# Side-chain replacements in a nanobody against C1GALT1-specific chaperone 1-like protein

The target, C1GALT1-specific chaperone 1-like protein from Laurasiatheria, possibly just one domain: MRKTYQHVFEKHGDNYSWFFLAHPTTFAVIENLKYLLFTKDASQPFYLGHIATSGDLKYVTMKGGTVLSMEALKRLNSFLNKTKKCAEQRAFWELSADMQLAVCLKYVGVLAENAEDSEGRAIFNTKPIAHLIRETMSNNRQPVVEGCCSDMAVTFSGLTPQKMTVMMYGVYRLRAFGHYFNDTLIFLPPNGSEND

The starting binder, a 124-residue nanobody: QVQLVESGGGLVQAGDSLRLACAASGITDDINYMGWFRQAPGKEREYIARILIDYDIQYYADSVKGRYTISRDNAKNTAYLQMNSLKPEDTANYYCAAHKGTKNTEDEEEYDYWGQGTQVTVSS

Folding the sequences together gives this model.
Amino acid sequence: MRKTYQHVFEKHGDNYSWFFLAHPTTFAVIENLKYLLFTKDASQPFYLGHIATSGDLKYVTMKGGTVLSMEALKRLNSFLNKTKKCAEQRAFWELSADMQLAVCLKYVGVLAENAEDSEGRAIFNTKPIAHLIRETMSNNRQPVVEGCCSDMAVTFSGLTPQKMTVMMYGVYRLRAFGHYFNDTLIFLPPNGSEND
Amino acid sequence: QVQLVESGGGLVQAGDSLRLACAASGITDDINYMGWFRQAPGKEREYIARILIDYDIQYYADSVKGRYTISRDNAKNTAYLQMNSLKPEDTANYYCAAHKGTKNTEDEEEYDYWGQGTQVTVSS
């Protein structure tokens, strides 16, 4: 049994419109997630994350975080309350939890969807940034800056608690001299920083 | 007891298409996978494709990916192998197999039931 953390947030002052599920080793930049979802209609069914495959089945791997819209969850819950058809077969329990979710969502017409930035770089990453950099360096023999890692990435995964602390400090705490010195009184986010 | 009967084999020209069918009869309700294997003259039997029946999840060997499609009739008990762009090297006896276990595997030893085979011959 794999432990997951659920993060639920609201965009419009109503009940929660989006659900984010992440493994404990996943670092998530919630501000970038909110930016990604800003133009998306949560009343439509979304199932987003890093796409993995098994045979011809496409599913979102929890390793990169999983995003579900309220509509996707409503369809799934309504289906499961009425029938257990997606889970009745013995083979279901041999599927990974990520695949189990995907096959049940498919029954209600919700398909896995990938997310990339304008340069085609992944938004949801299943590996630590250091690993991704090493892969880019090994494959291209070029400086990694342009080939690795979206500026708008939402997740990096597989982090130890120590590496998680380093990412938190680098993204949310560290400030370049001159910028932070003048900005302390003006622009702290009132309620937007959740990943700390 | 499950019986598998293949059909649709024959002689075709290179570049042609052919559709094999495998009809299953008997006690079929505990079968989770149906698949296809082939054996060319003088060679060992080779995995081709399989389908996880209740979820229609399809798996293919690299040698045939893009050219072959496995499917199943929703009325069930029949699996199909659509073979496109056939080459002389595809000449073989094609066997249908069924697997009761839940293990997602290419290993022929895990398949419980086998058909008698249908010959496909692709001439140049």
């Amino acid at each position: 049994m794999r432990k997951t953390y659920q993060h639920v947030f609201e965009k419009h002052g109503d009940n929660y419109s989006w659900f984010f599920l992440a493994h404990p080793t996943t670092f998530a930049v919630i501000e970038n997630l909110k930016y990604l979802l800003f133009t998306k209609d949560a009343s439509q069914p979304f199932y987003l994350g890093h796409i993995a495959t098994s045979g011809d089945l496409k599913y979102v791997t929890m390793k990169g975080g999983t995003v579900l819209s309220m509509e996707a969850l409503k369809r799934l819950n309504s289906f499961l309350n009425k029938t257990k058809k997606c889970a009745e077969q013995r083979a279901f329990w041999e599927l990974s939890a990520d695949m189990q979710l995907a096959v049940c969502l498919k029954y209600v017409g919700v398909l896995a969807e990938n997310a990339e930035d304008s340069e085609g770089r992944a938004i949801f990453n299943t590996k630590p940034i250091a690993h991704l950099i090493r892969e880019t360096m090994s494959n291209n023999r070029q400086p990694v800056v342009e080939g690795c890692c979206s500026d708008m990435a939402v997740t990096f995964s597989g982090l130890t608690p120590q590496k998680m602390t380093v990412m938190m400090y680098g993204v949310y705490r560290l400030r370049a001299f001159g910028h932070y010195f003048n900005d302390t009184l003006i622009f702290l986010p009132p309620n937007g920083s959740e990943n700390d | 007891q499950v019986q598998l009967v293949e059909s649709g084999g024959g002689l075709v020209q290179a570049g042609d298409s052919l559709r094999l069918a495998c009809a299953a009869s008997g006690i079929t309700d505990d079968i989770n996978y149906m698949g296809w294997f082939r054996q060319a003259p003088g060679k060992e039997r080779e995995y081709i494709a399989r389908i996880l029946i209740d979820y229609d999840i399809q798996y293919y060997a690299d040698s045939v990916k893009g050219r072959y499609t496995i499917s199943r009739d929703n009325a069930k008990n029949t699996a199909y192998l659509q073979m496109n762009s056939l080459k002389p090297e595809d000449t073989a006896n094609y066997y249908c197999a069924a697997h009761k276990g839940t293990k997602n595997t290419e290993d022929e030893e895990e398949y419980d039931y086998w058909g008698q085979g249908t010959q496909v011959t692709v001439s140049s």

Residues are numbered sequentially along each chain, not by an antibody scheme. Every structure and binding effect here comes from computation, not measurement.

The site has a strand-and-loop stretch, Ser54 to Leu57, and a largely helical region running from Cys86 to Tyr107. The binder's CDR2 spans both: Ile57, Gln58 and Tyr59 lie along the first, while Asp54 and Tyr55 meet the second. Asp30 in CDR1 and Lys100 and Thr102 in CDR3 gather around the target's Arg90.

Each trial makes replacements in the incumbent, the best design so far, and is compared with it.

## Trial 1: T102F

Could you say whether T102F is likely to hurt the interaction with the target? Yes, it likely does.

The binder's Thr102 rests against the target's Arg90, Ala91 and Glu94. With phenylalanine there, the complex has no reliable placement. A large, nonpolar ring may fit poorly between charged side chains. The starting design remains the incumbent.

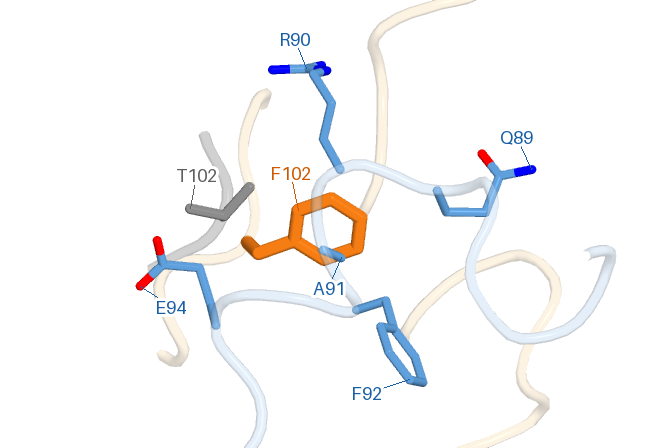
T102F overlaid on the earlier pose near target Arg90, Ala91 and Glu94, with the old side chain gray, the new one orange and target residues blue. Here and below, any dashes link polar atoms that lie close in one sampled model; the description keeps to bonds found in a majority of the models.

## Trial 2: L52Q

Does L52Q weaken or strengthen predicted binding? It strengthens it, and becomes the incumbent.

In CDR2, Leu52 only grazes the target's Ala91 and Leu95, and glutamine grazes just Ala91. Meanwhile the binder's Tyr55 gains packing against Leu95, and its Thr102 loses Ala91. The benefit may be indirect, with glutamine letting the tyrosine settle against a hydrophobic neighbor.

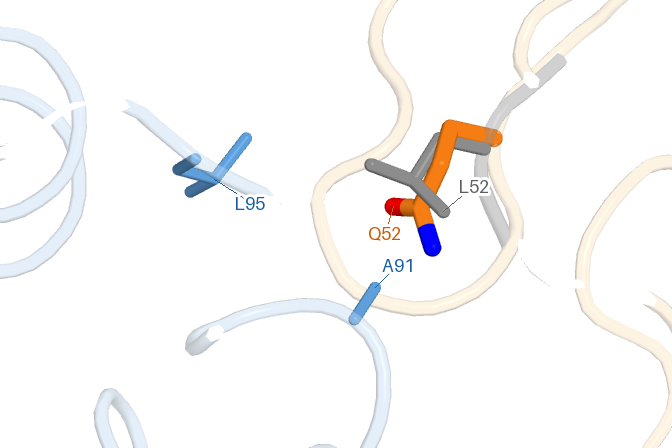
L52Q beside target Ala91 and Leu95.

## Trial 3: T102R

True or false: compared with the incumbent, T102R changes predicted binding very little. True.

Arginine keeps threonine's packing against the target's Glu94 and adds a salt bridge to it, while the binder's Tyr55 picks up Ala91. The cost of desolvating the charges and ordering a flexible side chain may cancel the attraction. Thr102 stays.

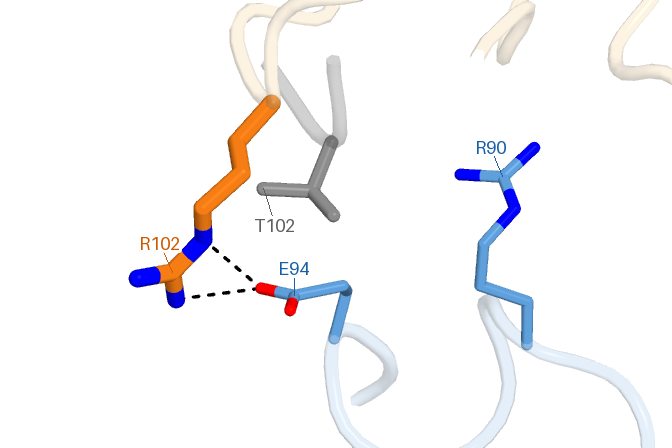
T102R beside target Arg90 and Glu94.

## Trial 4: Y59L+T102D

Does Y59L+T102D give better predicted affinity than the incumbent has? No, far poorer affinity.

The binder's Tyr59 hydrogen-bonds to the target's Ser54 and packs against Ser54 and Gly55, while Thr102 touches Glu94. The variant finds no dependable pose. Leucine cannot make that hydrogen bond, and aspartate could repel Glu94, but this trial cannot divide the blame. Neither is kept.

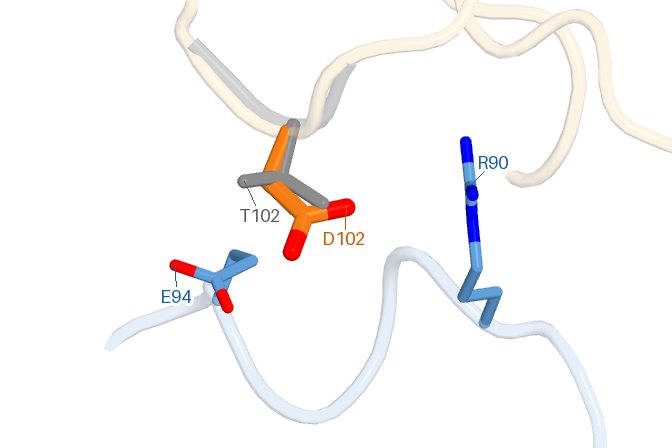
T102D overlaid on the earlier pose near target Arg90 and Glu94.

## Trial 5: Y59V

Does the Y59V variant show enhanced predicted affinity over the incumbent? No, greatly diminished.

Changing Tyr59 alone is enough to leave the binder's placement uncertain. Valine has no hydroxyl to offer the target's Ser54, and is probably too short to cover Gly55, where the lack of a side chain lets a flat ring approach the backbone. Tyrosine stays.

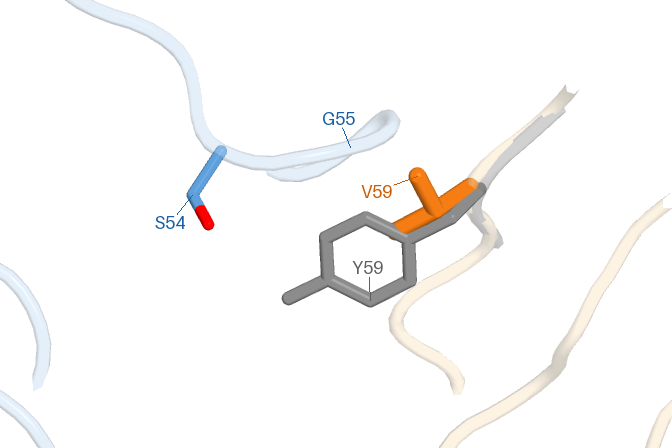
Y59V overlaid on the earlier pose near target Ser54 and Gly55.

## Trial 6: T102V

Would you expect T102V to hurt the interaction? Yes, it is predicted to hurt badly, and is dropped.

Valine is nearly threonine's shape, with a methyl in place of the hydroxyl, yet no convincing pose remains. Since arginine is tolerated and phenylalanine is not, polarity may matter more than size beside the target's Glu94. Threonine's simple packing contact does not itself explain so large a loss.

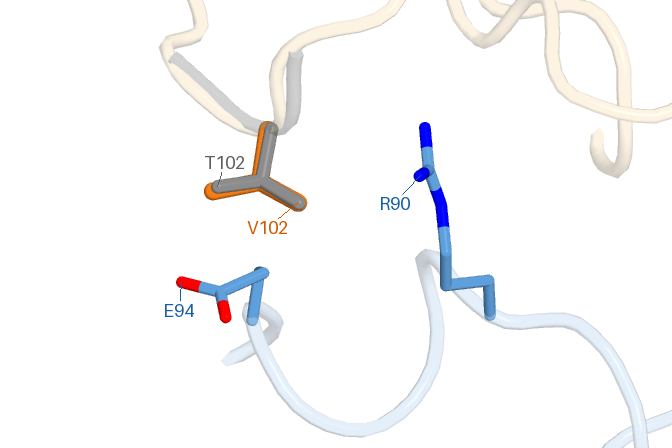
T102V overlaid on the earlier pose near target Arg90 and Glu94.

## Trial 7: Y55R+Q58N

Does Y55R+Q58N weaken or strengthen modelled binding? It weakens it greatly, and the incumbent stands.

The binder's Tyr55 hydrogen-bonds to the backbone of the target's Cys86 and packs against Cys86, Gln89, Phe92, Leu95, Val103 and Tyr107. Gln58 holds the target's Asp56 through backbone hydrogen bonds and packing. The variant cannot be placed reliably. A charge in that mostly hydrophobic pocket is a plausible cause, though the shorter asparagine may contribute.

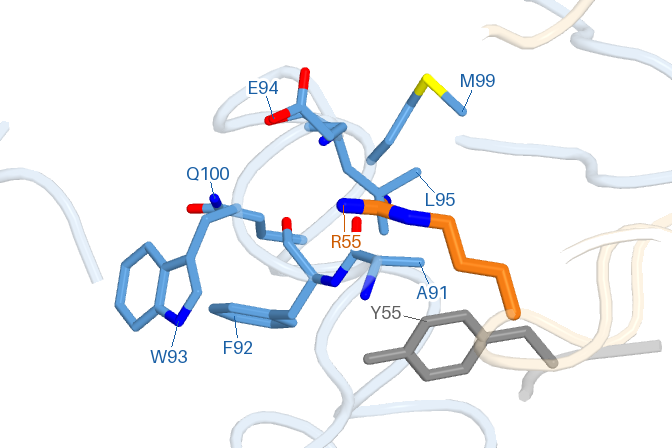
Y55R overlaid on the earlier pose near target Phe92, Leu95 and Met99.

## Trial 8: Q58R

True or false: Q58R leaves predicted binding much as it is in the incumbent. False; binding improves, and this is the new incumbent.

Arginine preserves glutamine's backbone hydrogen bonds and packing with the target's Asp56, and adds a salt bridge to it. Unlike at position 102, the charge pair seems to pay, perhaps because the backbone bonds already hold the partners together.

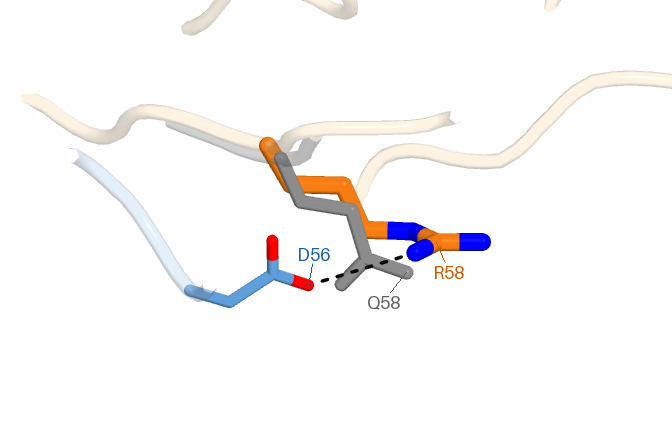
Q58R beside target Asp56.

## Trial 9: D54P+H99Q

Does D54P+H99Q give the binder better computed affinity than the incumbent has? Yes, better affinity, and both replacements are carried forward.

Proline packs against the target's Gln89 as aspartate did, and neither histidine nor glutamine at CDR3 position 99 keeps steady contact with the target. The binder's Tyr55 trades Gln89 for Ala91. Proline might stiffen the loop beside that tyrosine, but the credit belongs to the pair.

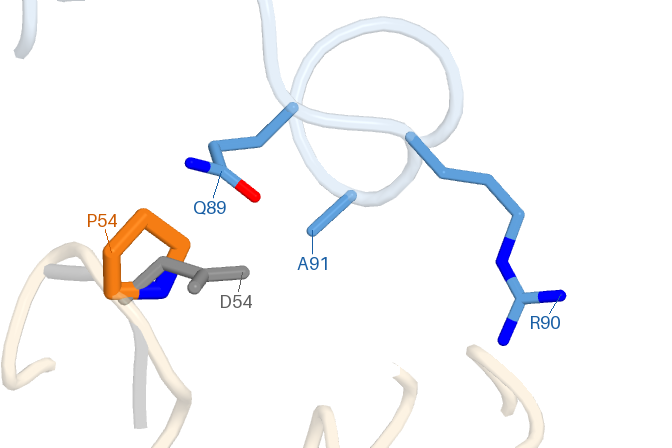
D54P beside target Gln89, Arg90 and Ala91.

## Trial 10: Y59R

Is the Y59R variant predicted to have enhanced affinity over the incumbent? No, sharply diminished.

Arginine is long and can donate hydrogen bonds, yet it yields no trustworthy pose. As valine also fares badly, the target's Ser54 and Gly55 seem to favor tyrosine's combination of rigid ring and positioned hydroxyl. Tyr59 is retained.

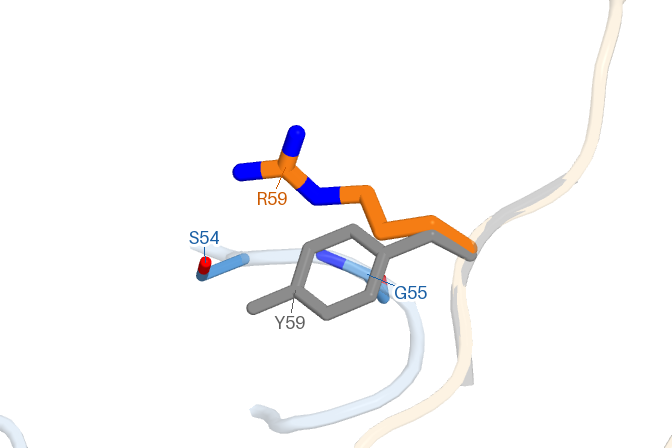
Y59R overlaid on the earlier pose near target Ser54 and Gly55.

## Trial 11: I57M

Could you tell whether I57M is likely to harm the interaction? Yes, it likely harms it severely.

The binder's Ile57 packs against the target's Leu57. Methionine is also hydrophobic, but leaves the pose unresolved. Isoleucine's compact, branched shape may fit better, or support the extended backbone beside the binder's Arg58. Isoleucine stays.

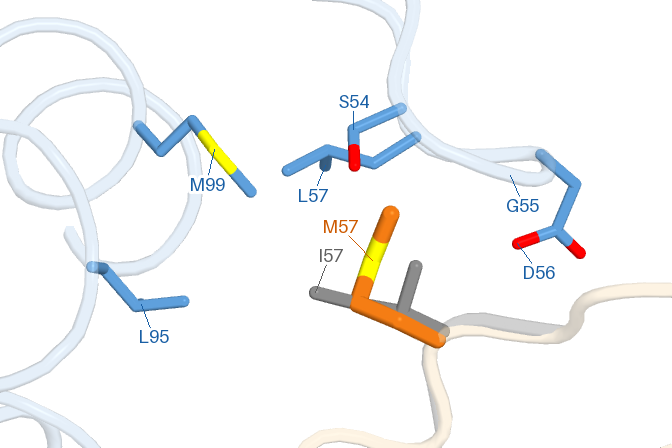
I57M overlaid on the earlier pose near target Leu57, Leu95 and Met99.

## Trial 12: Y55Q+R58K

Does Y55Q+R58K weaken or strengthen predicted binding? It weakens it by a wide margin, and is discarded.

The incumbent's Tyr55 fills the pocket around the target's Phe92, and Arg58 pairs with the target's Asp56. The variant has no credible placement. Lysine keeps the positive charge whereas glutamine gives up the ring, so Y55Q is the likelier cause, although the two are not separated.

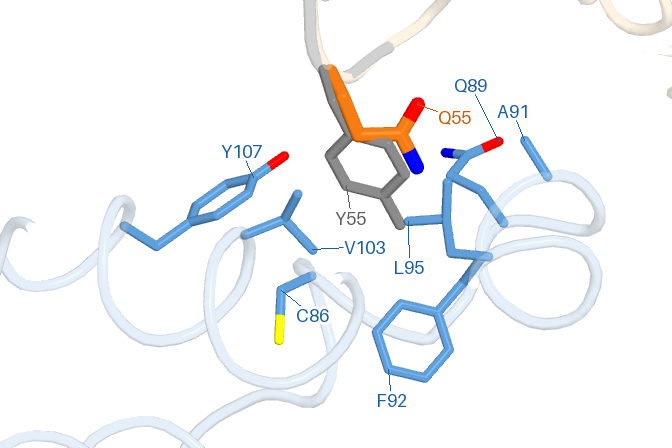
Y55Q overlaid on the earlier pose near target Cys86, Phe92, Val103 and Tyr107.

## Trial 13: Y55I

True or false: against the incumbent, Y55I makes little difference to modelled binding. False; binding deteriorates greatly.

Isoleucine merely brushes the target's Leu95. It loses tyrosine's hydrogen bond to Cys86 and its packing with Cys86, Ala91, Phe92, Val103 and Tyr107. The binder's Gln52 gains packing on Ala91, which does not compensate. Hydrophobicity alone seems insufficient: this pocket appears to need tyrosine's reach, ring and hydroxyl. Tyr55 remains.

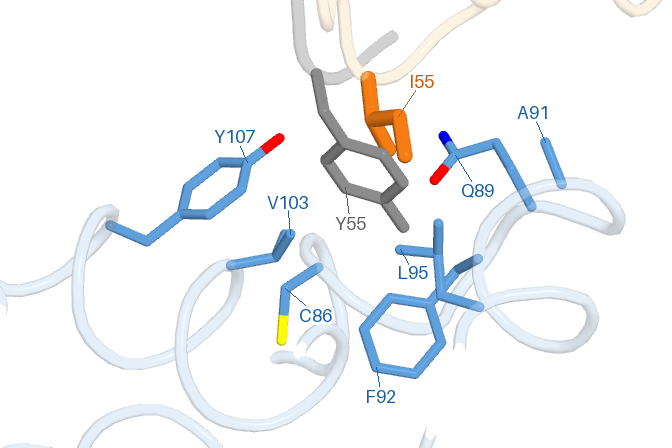
Y55I among target Cys86, Phe92, Leu95, Val103 and Tyr107.

## Trial 14: N104F

Does N104F offer better predicted affinity than the incumbent? No, poorer affinity, so it is set aside.

At this CDR3 position, asparagine and phenylalanine both only skim the target's Ser54. Elsewhere, the backbone of the binder's Lys100 loses its hydrogen bond to the target's Arg90. The ring may disturb the loop while gaining no useful packing.

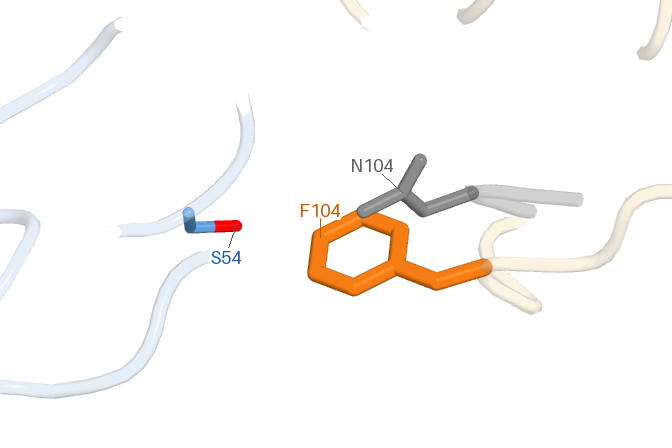
N104F near target Ser54.

## Trial 15: Y55R+N104I

Does the Y55R+N104I variant show enhanced computed affinity over the incumbent? No, heavily diminished.

Tyr55's extensive pocket contacts and Asn104's faint touch on the target's Ser54 give way to an uncertain pose. Every variant lacking Tyr55 has fared badly, which points toward the arginine, though isoleucine could add to the loss. The incumbent is unchanged.

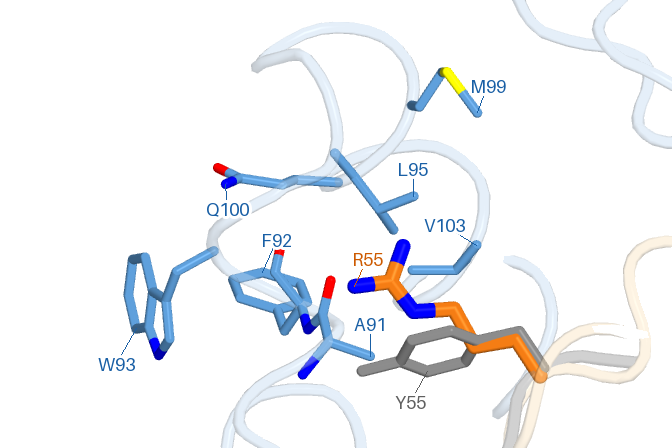
Y55R overlaid on the earlier pose near target Phe92, Leu95 and Val103.

## Trial 16: D56E

Do you expect D56E to hurt the interaction? No, the interaction probably stays the same.

The binder's Asp56 makes only marginal contact with the target's own Asp56, and so does glutamate. The replacement keeps the charge and adds a methylene where little seems to depend on length. Aspartate stays.

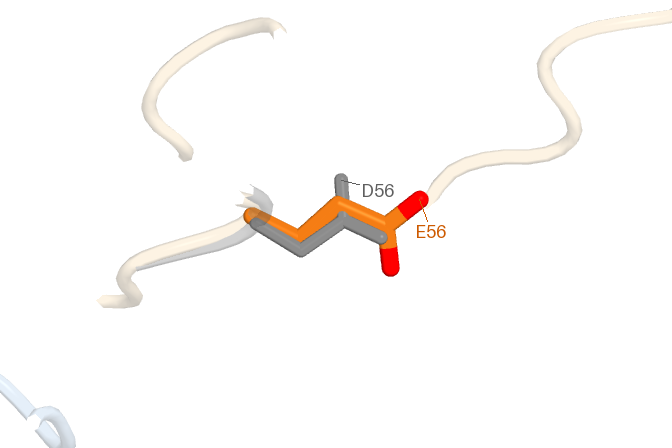
D56E, with no target residue close enough to be drawn.

## Trial 17: I57Y+Y59S

Does I57Y+Y59S weaken or strengthen predicted binding? It weakens it drastically, and neither replacement is kept.

The binder's Ile57 packs on the target's Leu57 and Tyr59 lies over Ser54 and Gly55, but the variant settles into no clear pose. Tyrosine may crowd Leu57, while serine keeps a hydroxyl without the ring that positions it. Both positions are sensitive on their own, so either could be responsible.

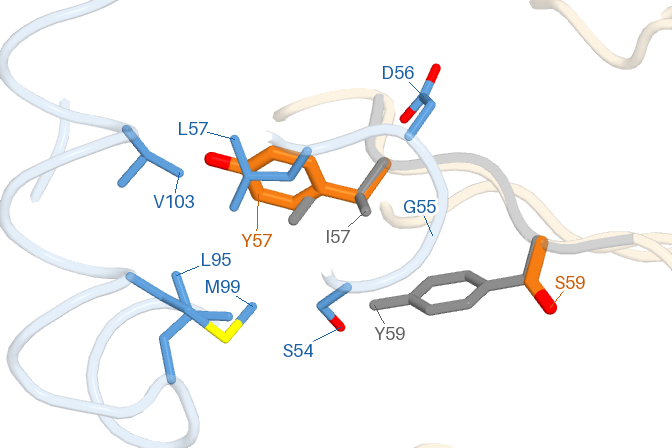
I57Y+Y59S overlaid on the earlier pose near target Ser54, Gly55 and Leu57.

## What this target wants from a binder

The best design carries L52Q+D54P+Q58R+H99Q: QVQLVESGGGLVQAGDSLRLACAASGITDDINYMGWFRQAPGKEREYIARIQIPYDIRYYADSVKGRYTISRDNAKNTAYLQMNSLKPEDTANYYCAAQKGTKNTEDEEEYDYWGQGTQVTVSS

Its predicted binding is far better than the starting design's, although the modelled interface is only moderately confident.

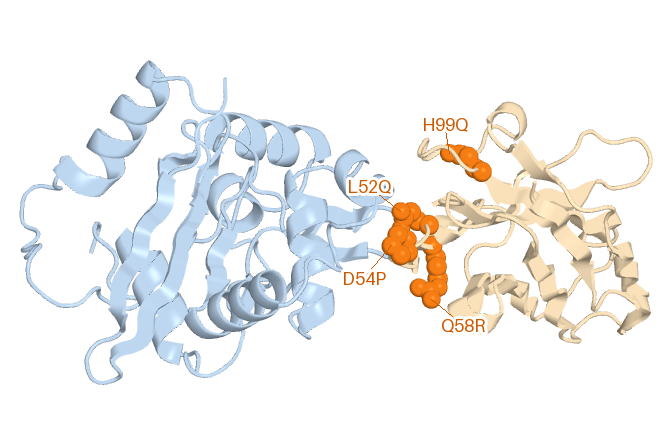
The whole final complex, target pale blue and binder pale orange, with side chains that differ from the start as orange spheres.

The predictions favor an interface carried by the binder's CDR2. Position 55 wants tyrosine, bonded to the backbone of the target's Cys86 and packed among Ala91, Phe92, Leu95, Val103 and Tyr107. Along the target's strand and loop, they favor isoleucine at binder position 57 against Leu57, arginine at 58 against Asp56, and tyrosine at 59 over Ser54 and Gly55. Glutamine at 52 helps, as do proline at 54 and glutamine at 99 taken together.

At the edge, the binder's Asn32 and the backbone of Lys100 hydrogen-bond to the target's Arg90. Binder position 102, beside Arg90 and Glu94, is best kept polar, with threonine and arginine about equal.

The predictions argue against replacing Tyr55, Ile57 or Tyr59, even with other hydrophobic residues, and against nonpolar side chains at 102 or a bulky ring at 104.